Side-chain replacements in a nanobody modelled against ribosomal protein L22

The target was 60S ribosomal protein L22 from Candidatus Bathyarchaeota, or possibly one domain of it. The site comprised a loop of threonine and isoleucine residues and a neighbouring, largely helical surface bearing tyrosine and basic side chains.

Target sequence: MEITVDASELKDEGKEVIQGLADFMKEKTRAEVTNESNKVKVKGETITVTKKYLRVLVKKYLHKAELKEYYRVISGDEDTLKIKERKIEED

Starting nanobody (VHH) sequence: EVQLVESGGGLVQTGGSLRLSCTASGSNVRLDKMGWYRQVPGTQYELVAGINLAGKKTYEDSVKGRFTISRDNAKNTLYLQMNSLKPEDTGMYYCAGLSEEYGELSWGQGTQVTVSS

Predicted complex (target, then binder):
Amino acid sequence: MEITVDASELKDEGKEVIQGLADFMKEKTRAEVTNESNKVKVKGETITVTKKYLRVLVKKYLHKAELKEYYRVISGDEDTLKIKERKIEED
Amino acid sequence: EVQLVESGGGLVQTGGSLRLSCTASGSNVRLDKMGWYRQVPGTQYELVAGINLAGKKTYEDSVKGRFTISRDNAKNTLYLQMNSLKPEDTGMYYCAGLSEEYGELSWGQGTQVTVSS
């Protein structure tokens, strides 16, 4: 099972922020985690590699990094989660 | 925090059986999924069997038909019935519990299973 977290919209926060997400997810999932081109891929045949759990982990990371007010997590294409910048001008 | 305690490991001959138990205690955190992992010397950790709250079970191919996972949600206890044991089943067996809502993965200390020829 492989799930991709597309962190492309975090690029302006710095590569260290995206690598920090990858490190956090590796610690919490105990699965294989890679970071390529601002996409964090989580792979493993484990109880932790699910979109539901990984969505919670990404939300926790954004909170820990003080970014939750600027970014949210949405479901992408098959087996993909996306981190999206919140639009200030929308209610 | 959830604490997981395994028991039931031991030394057994090929063809024998063991029943592992894992009891969860601590906070009111609900465990959405539970599983048994093992580490065979010189290898990575592998998921042996998993079970969710609804009772849906998954098994690693090499243990299908020999191992049975079950859980008692009222007692917060996870079981693994291990039959027809083989020397390649030898390893440290760990109970794991996942709370998806809180994003927490808990692990037990492990219980040794040794299968002799």

All structures and outcomes were computed, and none was measured experimentally. Numbering is sequential along each chain and follows no antibody scheme. Residues belong to the binder unless identified as the target's.

In the starting model, K33, L47 and L98 gathered around target I47, whose backbone formed a hydrogen bond with Y37. From CDR3, E100 hydrogen-bonded to target T50, L105 lay against target T48, and residues 102 to 104 engaged target K60. Framework W107 rested on target R30. Each step was made on the running best, initially this design, and compared with it.

Step 1 introduced A54G in CDR2, where the alanine had no lasting contact with the target. The replacement was predicted to be tolerated, without gain, and was not kept. Glycine made no steady contact either, suggesting that the methyl group mattered little.

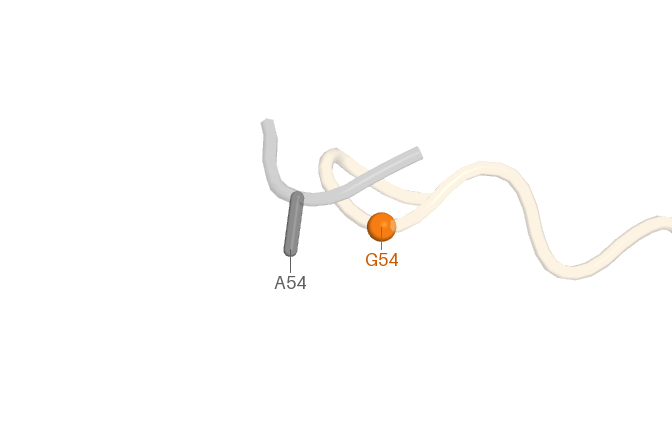
A54G, with no target residue near enough to draw; close-ups show old side chains in gray, new ones in orange and target residues in blue. Only one of the repeated predictions is pictured each time, with dashes for its possible hydrogen bonds; the text follows the consensus of the predictions, so the two can differ.

Step 2, G103T, altered a CDR3 glycine whose backbone hydrogen-bonded to target K60. The modelled interface deteriorated, and the variant could not be placed reliably. With the loop arranged as in the starting design, a branched side chain may have crowded the target helix.

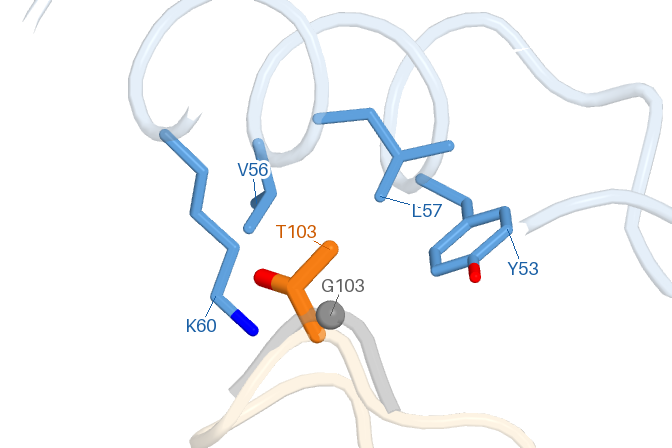
G103T laid onto the earlier pose, with target Y53, V56, L57 and K60.

Step 3 tried G103N at the same glycine beside target K60. This variant was predicted to bind worse, and its contacts were uncertain. Asparagine can adopt some backbone conformations typical of glycine, so the difficulty may have been space as well as backbone shape.

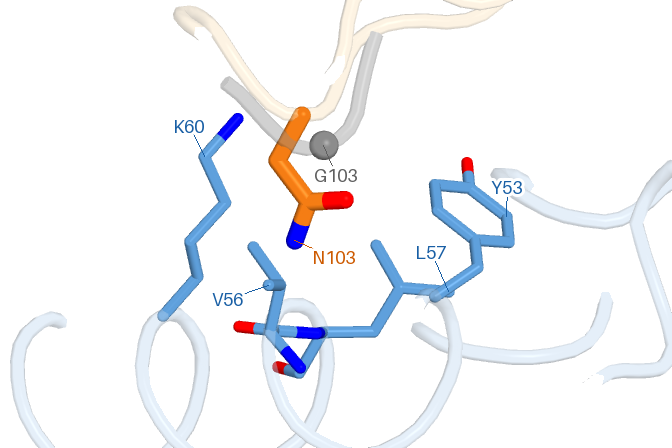
G103N superimposed on the earlier pose, beside target Y53, V56, L57 and K60.

In step 4, S99E replaced a CDR3 serine that had no stable target contact. It was predicted to weaken binding, and no dependable pose emerged. Direct contacts did not explain the loss, although the small serine may have helped shape the loop.

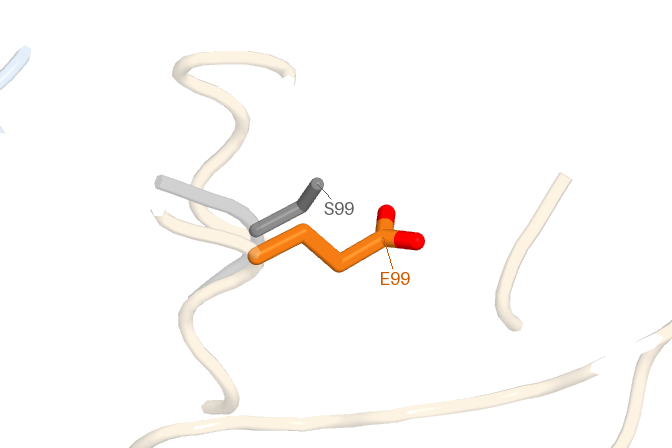
S99E, with no target residue close enough to show.

Step 5 returned to the glycine bonded to target K60, with G103H. The variant was expected to be a weaker binder. Its position on the target was unresolved, and the ring plausibly met the same lack of room as threonine and asparagine.

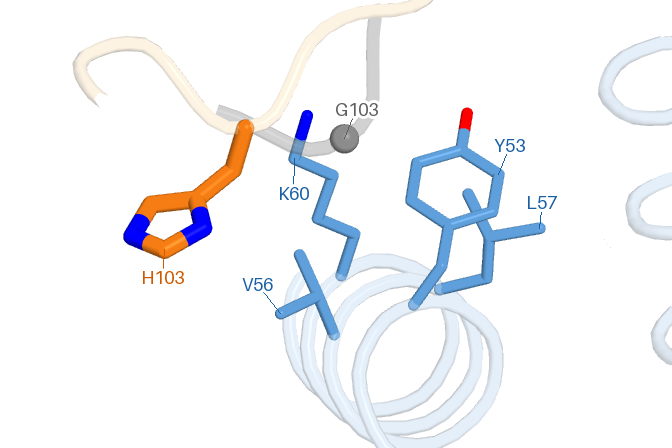
G103H with target Y53, V56, L57 and K60.

Step 6 made A96V at the base of CDR3, where alanine only grazed target I47. The replacement was predicted to be damaging and left no trustworthy pose. Such light contact need not indicate an empty cavity, and the extra methyl groups may have displaced neighbouring side chains.

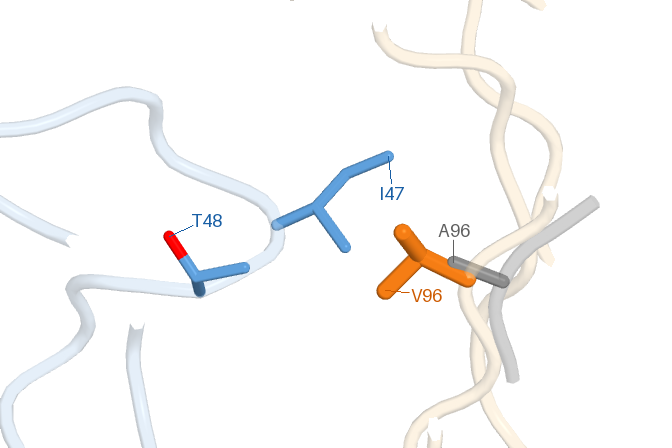
A96V beside target I47 and T48.

Step 7, S99Y, put an aromatic ring in place of the non-contacting CDR3 serine. Predicted binding was worse, with no reliable arrangement of the complex. Since glutamate and tyrosine differ chemically but are both larger than serine, size was a plausible common cause.

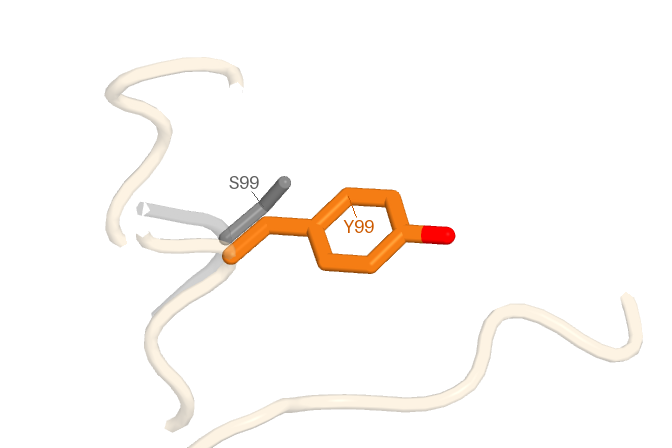
S99Y, with no target residue within drawing range.

In step 8, K33R exchanged the CDR1 lysine that lay against target I47. The modelled interface deteriorated, and new contacts could not be assigned. Positive charge alone was apparently insufficient, perhaps because the broad guanidinium group fitted less well than the slender lysine.

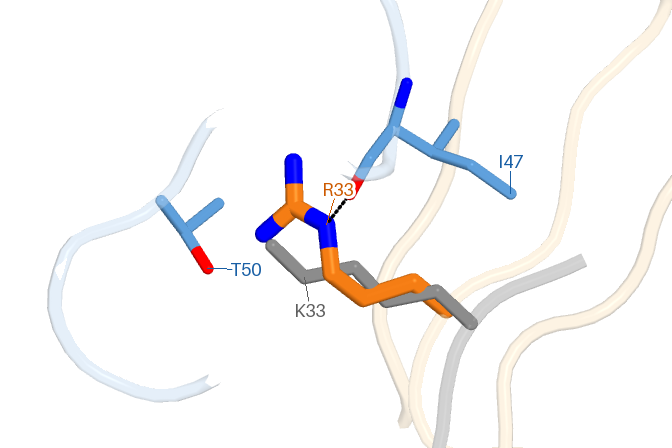
K33R with target I47 and T50.

Step 9, L98V, shortened the CDR3 leucine that touched target I47, T48 and Y53. This was predicted to weaken binding, and the pose became uncertain. Valine, which branches close to the backbone, probably could not reach across this largely nonpolar patch.

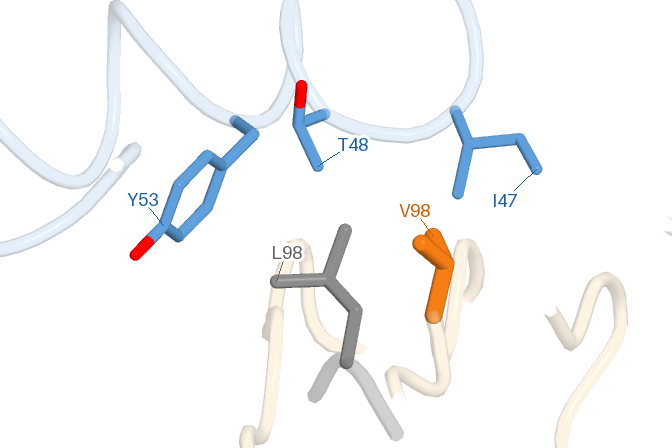
L98V with target I47, T48 and Y53.

Step 10 made K33T, again at the lysine beside target I47. A weaker binder was expected, and no convincing complex was found. Threonine lacks both the charge and the long methylene chain that presumably covered the target's isoleucine.

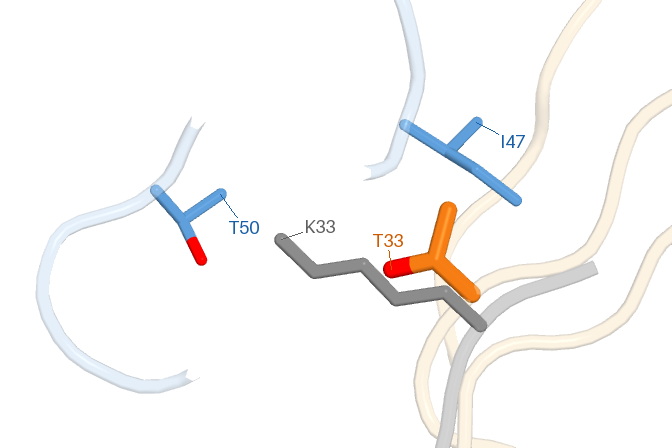
K33T beside target I47 and T50.

Step 11 replaced that same partner of target I47 with serine, K33S. It too was predicted to be damaging, leaving the binder without a settled position. Together, the replacements here suggested a need for both the reach and the narrow shape of lysine.

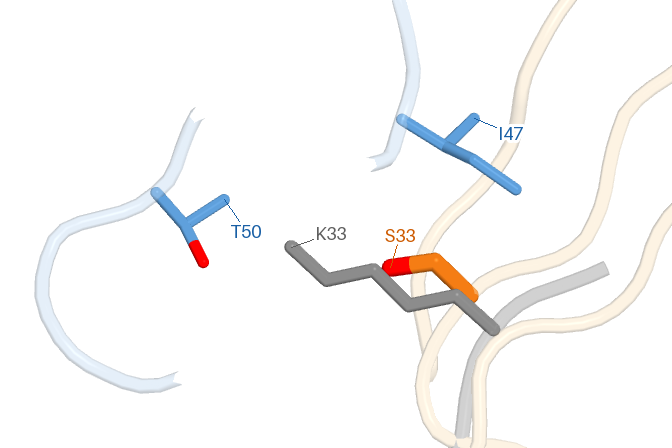
K33S near target I47 and T50.

Step 12 introduced G35D at a CDR1 glycine that lightly touched target I47. The modelled interface deteriorated sharply, and no credible pose remained. A carboxylate here would probably be crowded and partly stripped of water beside a hydrophobic side chain.

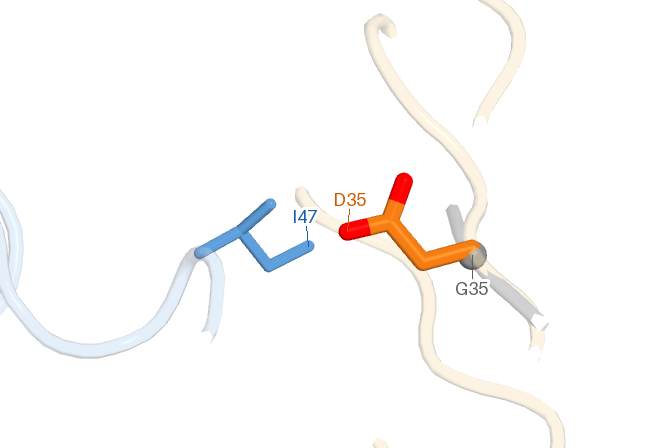
G35D with target I47.

In step 13, G103F placed phenylalanine at the glycine whose backbone engaged target K60. The variant was predicted to bind worse and could not be positioned with confidence. Polar and nonpolar replacements had now fared alike, pointing to a geometric constraint in the starting design, which remained the running best.

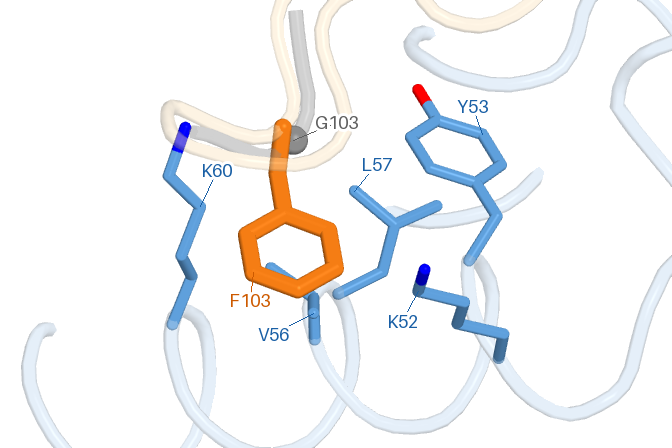
G103F laid onto the earlier pose, with target K52, Y53, V56, L57 and K60.

Step 14, L98M, revisited the leucine contacting target I47, T48 and Y53. The modelled interface improved, and this variant became the running best. Methionine lay against target I47 and Y53, while Y37 gained contact with target T48 and Y45 with target R30. E100 exchanged its hydrogen bond to target T50 and its packing against target K52 for a backbone hydrogen bond to that lysine, and L47 lost contact with target T46. Unlike valine, the long, flexible methionine may have preserved reach while letting the interface resettle.

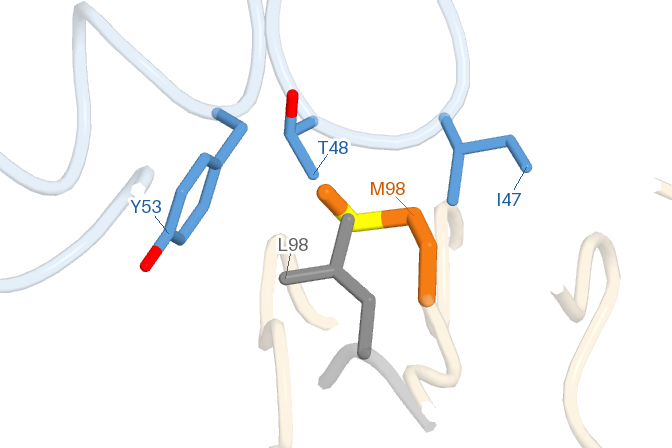
L98M with target I47, T48 and Y53.

Step 15 combined G50R, E101D and L105N. G50 in CDR2 had brushed target I47, E101 in CDR3 had brushed target K52, and L105 had rested against target T48 and Y53. The combination was predicted to bind far worse and was discarded. No reliable pose was obtained. Arginine's bulk or the loss of leucine's nonpolar surface could have contributed, but the effects could not be separated.

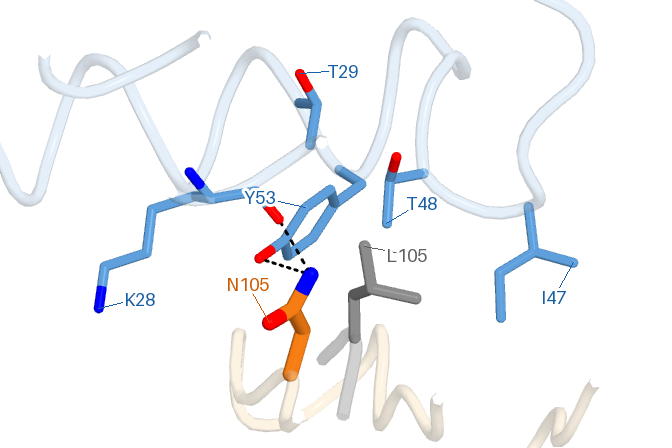
L105N with target K28, T29, I47, T48 and Y53.

Step 16 combined M34F, G103P and L105M. In the running best, M34 of CDR1 made marginal contact with target I47, G103 grazed target Y53 and V56, and L105 covered target T48 and Y53. A much weaker binder was expected, and the set was dropped. Its contacts were unresolved. Proline may have distorted CDR3, or phenylalanine the nanobody core, although no single replacement could be blamed.

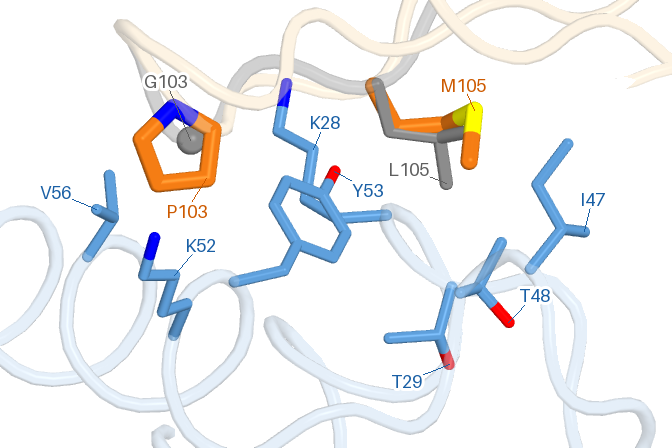
L105M and G103P with target residues including I47, T48, Y53 and V56.

Step 17 made E104Q in CDR3. The glutamate had formed a salt bridge with target K60 at the start, but in the running best it only skimmed target Y53. The replacement was predicted to be advantageous and was carried forward with L98M. Glutamine touched that tyrosine just as lightly, while K33 gained packing and a hydrogen bond with target T46, and Y37 hydrogen-bonded to target E45. Removing a charge that no longer had a target partner may have helped, though the local contacts did not explain the gain.

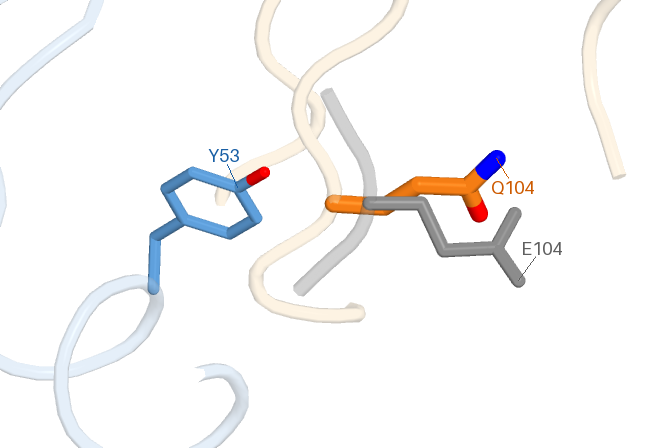
E104Q beside target Y53.

Step 18 brought together L31F in CDR1, K56S in CDR2 and G103T. Neither L31 nor K56 had a persistent target contact, and G103 lightly touched target K52, Y53 and V56. The set was predicted to strengthen binding, and all three replacements entered the running best. T103 settled against target V56, whereas F31 and S56 made no steady contact. L47 gained contact with target I47 and Y102 with target K52. The hydrogen bonds from Y37 to target E45 and from E100 to target K52 were lost, as was a contact that M98 had by then made with target T48. Threonine's methyl group suits a valine neighbour, and the shift in CDR3 contacts since step 2 may have made room for it. However, the accompanying replacements could also have produced the gain.

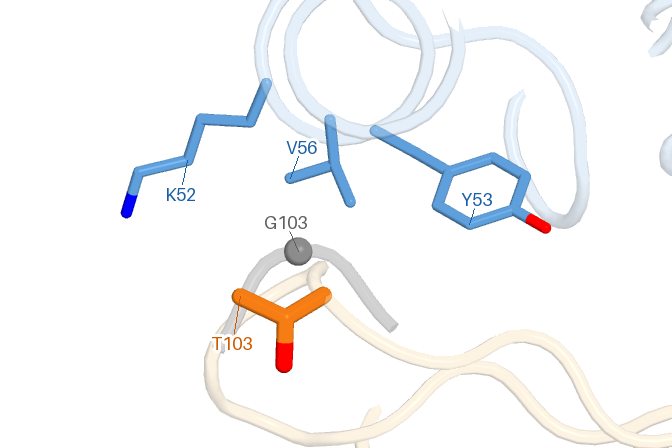
G103T with target K52, Y53 and V56.

Step 19 repeated A54G on this background, where the alanine still lacked a regular target contact. The modelled interface was essentially unchanged, and alanine was retained. Glycine again found no partner, consistent with a position outside the interface.

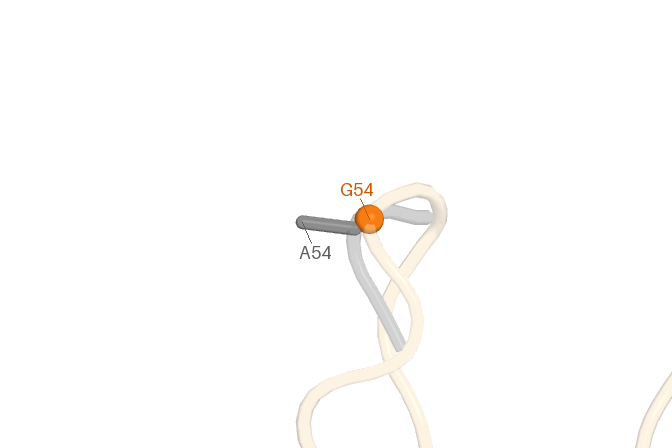
A54G, with no target residue near enough to appear.

The overall best was the design from step 18, carrying L31F, K56S, L98M, G103T and E104Q. It was predicted to bind far better than the starting nanobody, although confidence in its modelled interface was only moderate.

Final sequence: EVQLVESGGGLVQTGGSLRLSCTASGSNVRFDKMGWYRQVPGTQYELVAGINLAGSKTYEDSVKGRFTISRDNAKNTLYLQMNSLKPEDTGMYYCAGMSEEYTQLSWGQGTQVTVSS

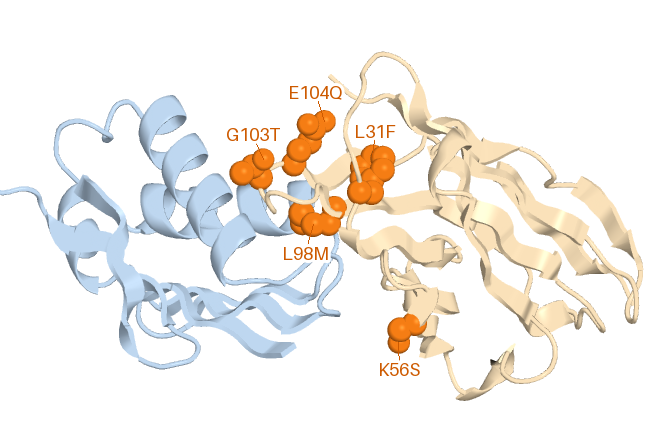
The whole final complex, with the target in pale blue, the binder in pale orange and side chains that differ from the start as orange spheres.

The predictions favored a binder that covered target I47, T48 and Y53 with long, largely nonpolar side chains. At position 33 they preferred lysine, which lay along target I47 and hydrogen-bonded to target T46. They preferred flexible methionine at 98 against target Y53, with leucine retained at 105 across target T48 and Y53. Elsewhere in CDR3, Y102 met target T50 and K52, and neutral glutamine was favored at 104 once the salt bridge had gone. Threonine at 103 reached target V56, but was accepted only alongside other changes. The framework also carried the interface, although these positions were never varied: L47 met target E45 and I47, the aromatic Y45 and W107 lay against target R30, and W107 also touched target T48 and hydrogen-bonded to the backbone of target K28.

The predictions disfavored shorter side chains at 33 and 98, arginine at 33, added bulk at 96 and 99, and especially aspartate at 35 beside target I47. They also disfavored every replacement tried at 103 in the starting design, and both combinations that removed L105.